User: My target is a bacterial SAM-dependent methyltransferase, and I have a 70-residue minibinder for it.

Target sequence: MTTAALKDARFWDNIADEYSRKPIADEEAYEIKLSITREYLAPNARIFEFGCGTGSTALRHAPFVGHVDATDISPEMIAIAQQKARTENVSNIDFHTGNIAEMDVEGESYDAVLGLSILHLLKDREEVIRKVHRMLKPGGVFVTSTACLGDNQRYLSPILSLMRWIGKAPFVSVFTQDDLISQHNQAGFQIVHQWHPKKDAALFLIARKMED

Starting binder: SSSFEGLSSEEKKKVIVDKILYPIAKKIAKKKLIESGYGGMTIEEIEKELEDPDQAFLYFNKPVLGLDEN

Here is the predicted structure of the unmutated complex.
């Protein structure tokens, strides 16, 4: 991992326990996103989640799919996620500490890839979107929820940079909704679902790798 | 008191946190929590929660940390 990636991993390690105890702010929107995502998943689906955090989403999908591979750069997040899976007696998830950009993943091996609350935290977002496209089977889907601060919240950028310097925030990339959609299209995806629950909320996208 | 330039790196960070970042994060986090009704907290409960700078930073970062959705 780069020095910057190690700094961000430390940030998440330091807050992991507290983060695991916080409720989801908009549980209704979250349940809707889970429900929509499930319509694209077969009972035998193999799915990959990067930026899995404490594993809440992986655990919610696990009963409805064949297998989940889940990764996060924070060892503390992964430790929490593994304990939750043991407590819930869930056995079809493999958790990995790691960075998706550095992992060797066989091409065309997943039915779906999930990246929730993660693309805006990446310096190499466009490369990761292209890698996800290669990881997916034809017809597979990439499901994301992304903070697009460039539309209305650019003023946060200097504050977030200073907070990162002192260890109180991770790296945050600032870009628009249109930038993100364009980057998916350039990687070969077709957007098949797009939802913005509220002003200033994350953009929910489902992008399909075309079978052609 | 001694000038900012004479402080160690750790002392400089503490001054920046105490004098700049915490007040900003607290004000923005308070407004956001009141507007959203997050956790069902009263205004008094929100004010108490935000007396901890680490809570203020966490709630300030809420939209980028995924607390809204996962």
């Amino acid at each position: 991992m780069t020095t910057a990636a190690l700094k961000d991993a430390r940030f998440w390690d330091n807050i992991a326990d507290e983060y695991s105890r916080k409720p989801i702010a908009d549980e209704e929107a979250y349940e809707i996103k889970l429900s929509i995502t499930r319509e694209y998943l077969a009972p035998n689906a193999r799915i990959f989640e990067f930026g899995c955090g404490t594993g809440s989403t992986a655990l919610r999908h696990a009963p409805f799919v064949g297998h989940v591979d889940a990764t996060d750069i924070s060892p503390e997040m992964i430790a929490i996620a593994q304990q939750k899976a043991r407590t819930e007696n869930v056995s079809n998830i493999d958790f990995h500490t790691g960075n998706i950009a550095e992992m060797d993943v066989e091409g065309e091996s997943y039915d779906a890839v999930l990246g929730l609350s993660i693309l805006h935290l990446l310096k190499d977002r466009e490369e990761v979107i292209r890698k996800v496209h290669r990881m997916l089977k034809p017809g597979g889907v990439f499901v994301t929820s992304t903070a697009c601060l460039g539309d209305n919240q650019r003023y946060l950028s200097p504050i977030l940079s200073l907070m990162r310097w002192i260890g109180k925030a991770p790296f945050v990339s600032v870009f628009t909704q249109d930038d993100l959609i364009s980057q998916h299209n350039q990687a070969g995806f077709q957007i098949v679902h797009q939802w913005h629950p509220k002003k200033d909320a994350a953009l929910f996208l489902i992008a399909r790798k075309m079978e052609d | 008191s001694s000038s900012f330039e004479g402080l160690s790196s750790e002392e400089k960070k503490k001054v920046i946190v105490d004098k700049i970042l915490y007040p900003i994060a607290k004000k923005i986090a308070k407004k956001k929590l009141i507007e959203s009704g997050y956790g069902g907290m009263t205004i008094e409960e929100i004010e108490k929660e935000l007396e901890d700078p680490d809570q203020a930073f966490l709630y300030f970062n809420k939209p980028v940390l995924g607390l809204d959705e996962n």

What is the site like?

Expert: It is mostly helices and loops. The target offers a hydrophobic stretch from Leu156 to Ile166, charged side chains such as Glu18, Lys22 and Lys168, and polar ones including Ser117 and His120. All structures and binding outcomes here are predictions, with no measurements behind them.

User: Call the best design so far the parent. What does Lys13Arg/Leu21Phe/Glu49Ile do in the first round?

Expert: The modelled interaction is about unchanged, so the parent stays. In binder helix 2, Phe21 covers target Leu162, Met163 and Ile166 as leucine does, while Arg13 trades packing for a hydrogen bond to the Ile166 backbone. Ile49, in helix 3, gives up a salt bridge to target Lys22. Gains and losses may cancel.

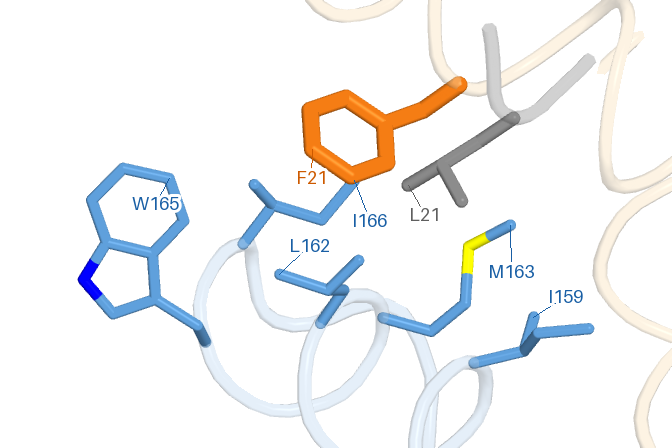
Leu21Phe, with the old side chain gray and the new one orange, beside target Leu162, Met163 and Ile166 in blue. These views use one predicted model apiece and draw its polar contacts as dashes; the text counts only contacts that most of the models share.

User: And Gly6Ser/Asn70Gln?

Expert: The calculation has no real preference, and neither swap is kept. Position 6, in binder helix 1, makes no lasting contact either way. At the binder's tail, Gln70 rests on target Tyr19, whereas asparagine meets Tyr30 and hydrogen-bonds to Ser117.

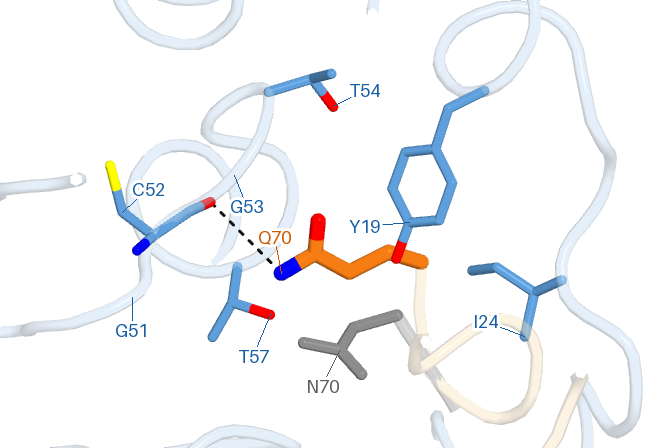
Asn70Gln with target Tyr19, Ile24 and Thr54.

User: What about Asp54Glu/Leu58Glu/Tyr59Ile in helix 4?

Expert: That is a predicted loss. Glu54 preserves the salt bridge to target Lys168. Glu58 pairs with target Lys22 but sits near the like-charged Glu18, and Ile59 loses tyrosine's hydrogen bond and packing with that lysine. Repulsion and lost packing may outweigh the new charge pair.

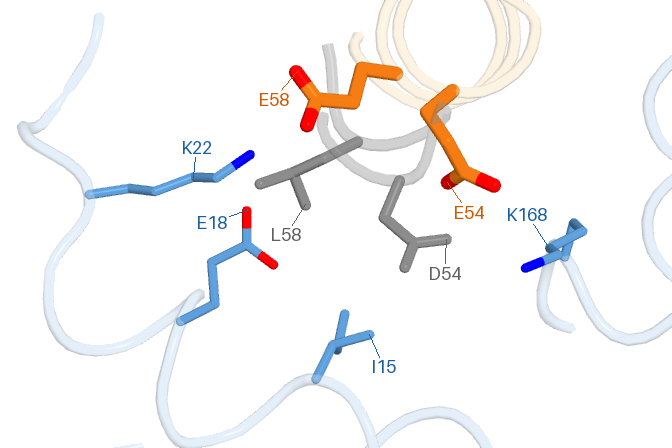
Leu58Glu and Asp54Glu with target Glu18, Lys22 and Lys168.

User: How does Tyr38Ala/Val64Met/Leu65Tyr fare?

Expert: The modelled interaction gets weaker, and the binder shifts. In a binder loop, Ala38 loses tyrosine's hold on target Pro23 and Ala25. In helix 4, position 64 moves from target His120, Leu149 and Val172 to Leu156, while position 65 leaves Phe11, Trp12 and Pro170 for Leu149 and Leu160. The larger side chains may not fit the old arrangement.

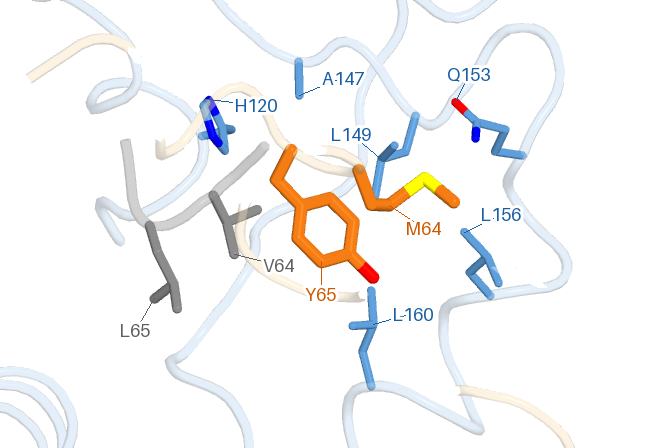
Leu65Tyr and Val64Met, with the old binder laid onto the new pose, near target His120, Leu149, Leu156 and Leu160.

User: What happens with Phe60Tyr/Pro63Met?

Expert: The modelled interaction gets stronger, making this the parent. Tyr60 keeps the ring's contacts with target Leu156, Ile159 and Met163, adds Leu160, and hydrogen-bonds to the Leu156 backbone. Met63 only grazes target Ala25, as proline does Ala147, but removing proline may steady binder helix 4. Either swap could be responsible.

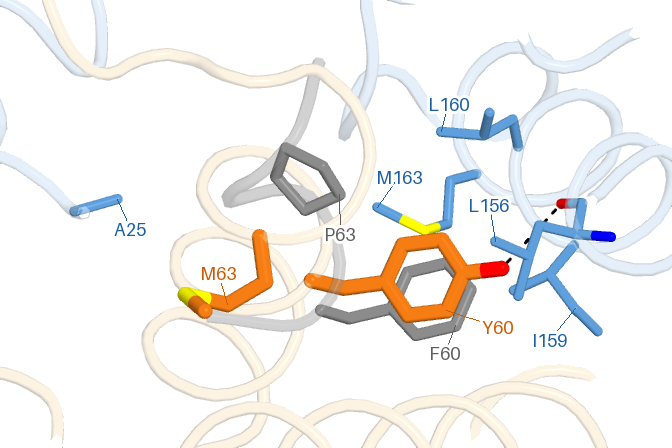
Phe60Tyr and Pro63Met with target Ala25, Leu156, Ile159, Leu160 and Met163.

User: And Leu65Phe/Glu69Tyr?

Expert: The pair is disfavored by the calculation. The parent's Leu65 now lies against target His120, Leu160, Pro170 and Val172; phenylalanine packs against Leu121 in place of His120. In the tail, Tyr69 reduces a salt bridge with target Lys33 to a hydrogen bond and drops those to Ser117 and Ser145. Lost polar contacts or extra bulk could explain it.

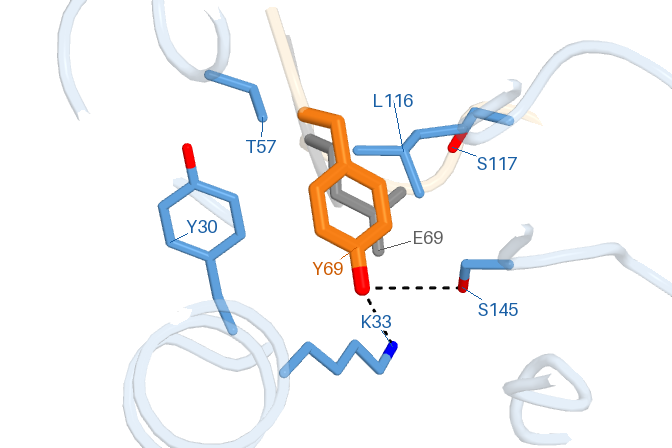
Glu69Tyr with target Tyr30, Lys33, Ser117 and Ser145.

User: What about Lys32Leu/Asn61Leu/Lys62Met?

Expert: The predicted effect is neutral, and the parent stands. Leu61 exchanges a hydrogen bond to the target's Lys168 backbone for wider packing on Phe11, Met163 and Pro170, perhaps an even trade. Met62 still meets target Lys22 but loses the bond to Pro23. Binder position 32 goes from glancing contact to none that persists.

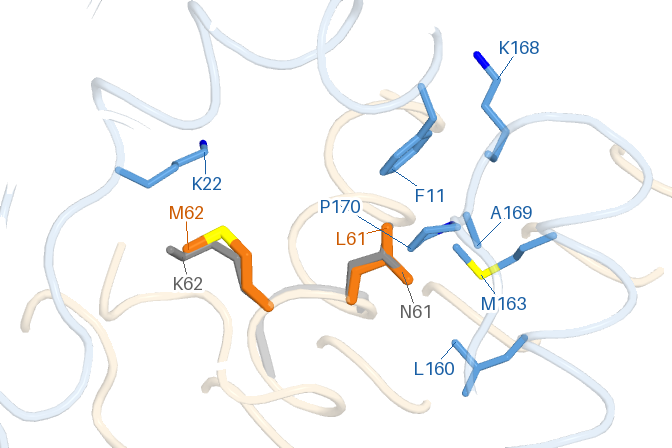
Asn61Leu and Lys62Met with target Phe11, Lys22, Met163 and Pro170.

User: How does Tyr22Val/Tyr60Phe/Lys62Ile do?

Expert: It brings a predicted gain, and all three swaps carry forward. Ile62 gives up lysine's hydrogen bond to target Pro23 but spreads over Tyr19 and Ala25 as well as Lys22. Phe60 retains its packing without the hydroxyl, and binder position 22 stays off the interface. Nonpolar contact at 62 is a plausible cause, though it is not isolated.

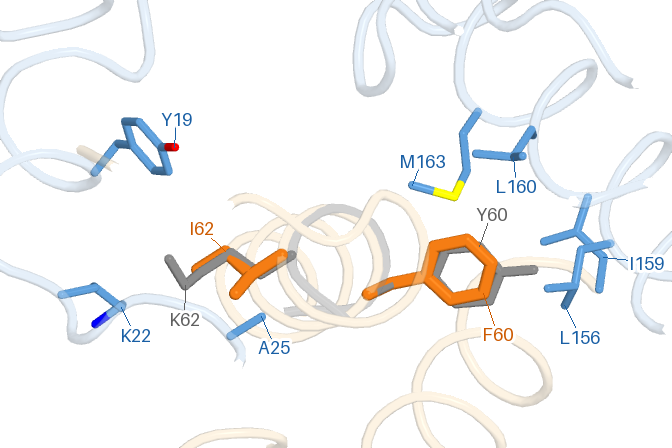
Tyr60Phe and Lys62Ile with target Tyr19, Lys22, Ala25, Leu156 and Met163.

User: And Lys19Arg/Gly37Lys/Met63His?

Expert: Predicted binding holds level, so these are left behind. Binder positions 19 and 37 have no consistent target partner before or after. His63 leans on target Ala25 just as the parent's methionine now does, suggesting some freedom of side chain there.

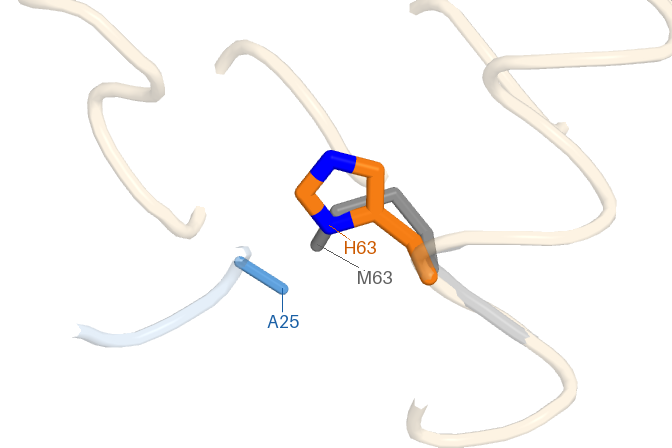
Met63His with target Ala25.

User: What does Leu21Ser/Phe57Val/Asp68Glu do?

Expert: The predicted effect is negative. Small, polar Ser21 only skims target Leu162, Met163 and Ile166, which leucine covers, and Val57 in helix 4 no longer reaches Ile166. Glu68 keeps aspartate's bonds to target Lys33, Ser117 and Ser145, so reduced hydrophobic burial is the likelier cause.

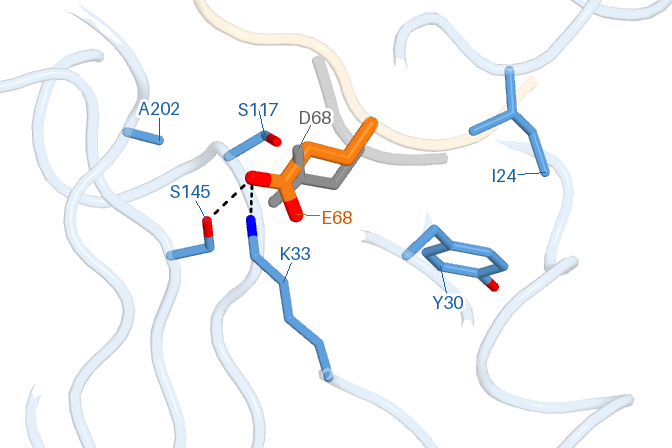
Asp68Glu with target Lys33, Ser117 and Ser145.

User: How about Gln55Asn/Met63Pro?

Expert: The modelled interaction gets far weaker. The shorter Asn55 loses glutamine's hydrogen bonds to target Glu18 and Lys22. Pro63 leaves target Ala25 and merely brushes the region around Ala147. Lacking a backbone NH, proline may distort helix 4, which would fit the predicted gain in the round that removes it, but both swaps may contribute.

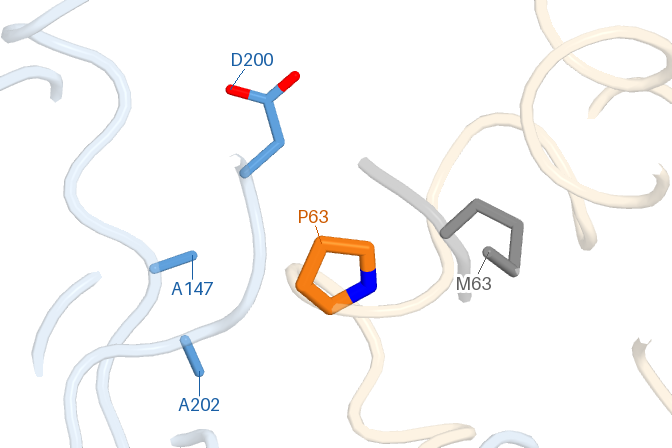
Met63Pro, with the old binder laid onto the new pose, near target Ala147, Asp200 and Ala202.

User: And Asp54Ala/Leu65Asp?

Expert: This round gives a predicted loss. Ala54 cannot form the salt bridge to target Lys168. Asp65 keeps the backbone hydrogen bond to target His120, but of leucine's packing partners only Val172 remains. A carboxylate is probably costly in such nonpolar surroundings.

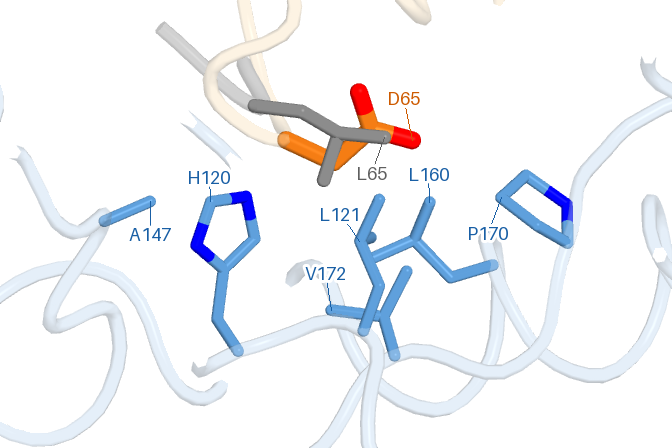
Leu65Asp with target His120, Leu160, Pro170 and Val172.

User: What happens with Phe60Tyr/Glu69Asp?

Expert: The calculation rates it about equal to the parent, which stays. Tyr60 regains its hydrogen bond to target Leu156. Asp69, like glutamate, bonds to target Tyr19 and Thr57 and remains near the target's negative Glu49. Unless the swaps offset each other, the hydroxyl adds little, pointing to Pro63Met as the source of the earlier predicted gain.

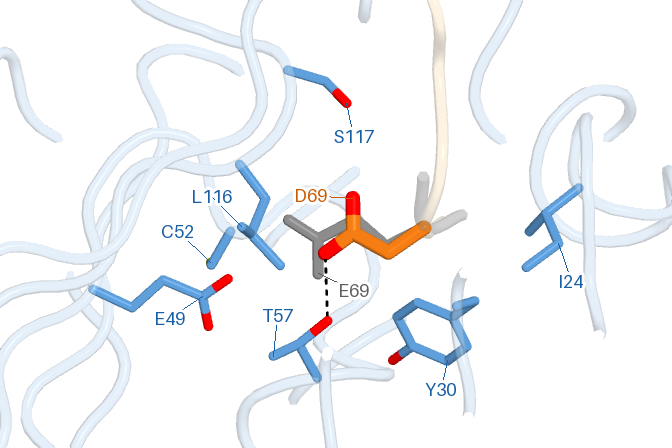
Glu69Asp with target Tyr30, Glu49 and Thr57.

User: What about Lys13Val/Asn70His?

Expert: There is no appreciable predicted change, and neither is adopted. Val13 holds target Trp165 but lets go of Ile166. His70 stays against target Tyr19 and Ser20, adding Ile24 and Gly55 while losing hydrogen bonds to Ser20 and Ser56. The binder's last residue seems tolerant of different polar side chains.

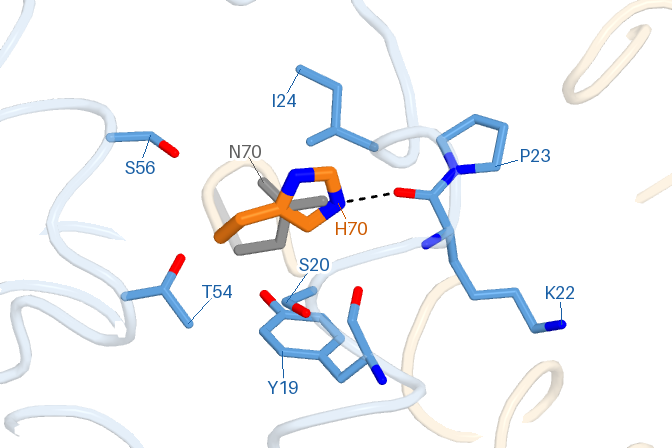
Asn70His with target Tyr19, Ser20, Ile24 and Ser56.

User: And Phe57Leu/Leu58Ser?

Expert: The calculation disfavors it. Leu57 keeps target Met163 and Lys168 but misses Ile166, as valine does. Ser58 scarcely reaches target Glu18 and Lys22, where leucine packs, and binder Glu49 and Tyr59 lose their bonds to that lysine. The smaller side chains probably leave this surface less well covered.

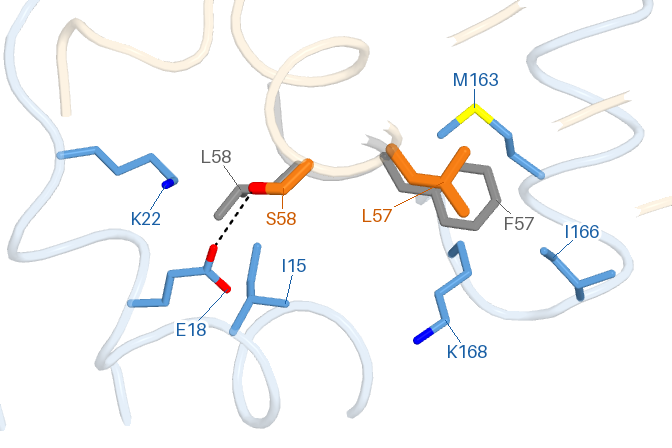
Phe57Leu and Leu58Ser with target Glu18, Lys22, Met163, Ile166 and Lys168.

User: Which design comes out best overall?

Expert: The parent from round eight, with a confidently modelled interface and a large predicted gain over the start. Its net swaps are Tyr22Val/Lys62Ile/Pro63Met, since position 60 returns to phenylalanine.

Final binder: SSSFEGLSSEEKKKVIVDKILVPIAKKIAKKKLIESGYGGMTIEEIEKELEDPDQAFLYFNIMVLGLDEN

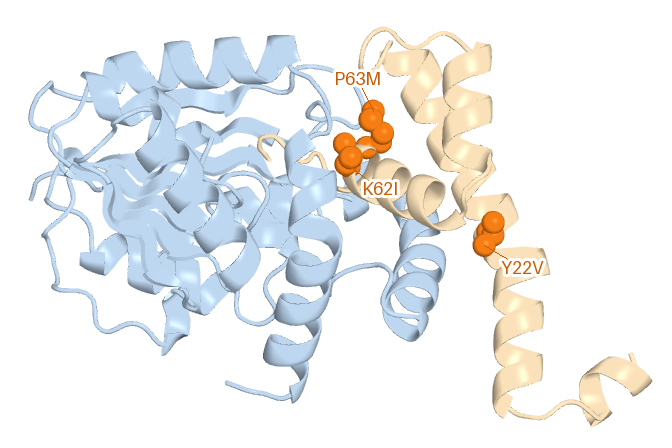
The final complex, with the target pale blue, the binder pale orange and side chains that differ from the start as orange spheres.

User: So what does this target want from a binder?

Expert: The swaps come in groups, so individual preferences are inferences. The predictions favor substantial nonpolar side chains over the target's stretch from Leu156 to Ile166: binder Leu21, Phe57 and either phenylalanine or tyrosine at 60. They also favor Ile62 against target Tyr19 and Ala25, Leu65 against Pro170 and Val172, and methionine or histidine at 63.

Around target Glu18 and Lys22, the favored design combines hydrogen bonds from Gln55 and Tyr59 with packing from Leu58, while Tyr38 holds neighboring Pro23. Acidic binder residues at 54 and 68 pair with target Lys168 and Lys33, and either acid serves at 69.

The calculations argue against shrinking binder residues 21, 38, 55 or 57 through 59, placing an acid at 58 or 65, and putting an aromatic ring at 65 or 69. Above all, they disfavor proline at 63 together with a shortened side chain at 55.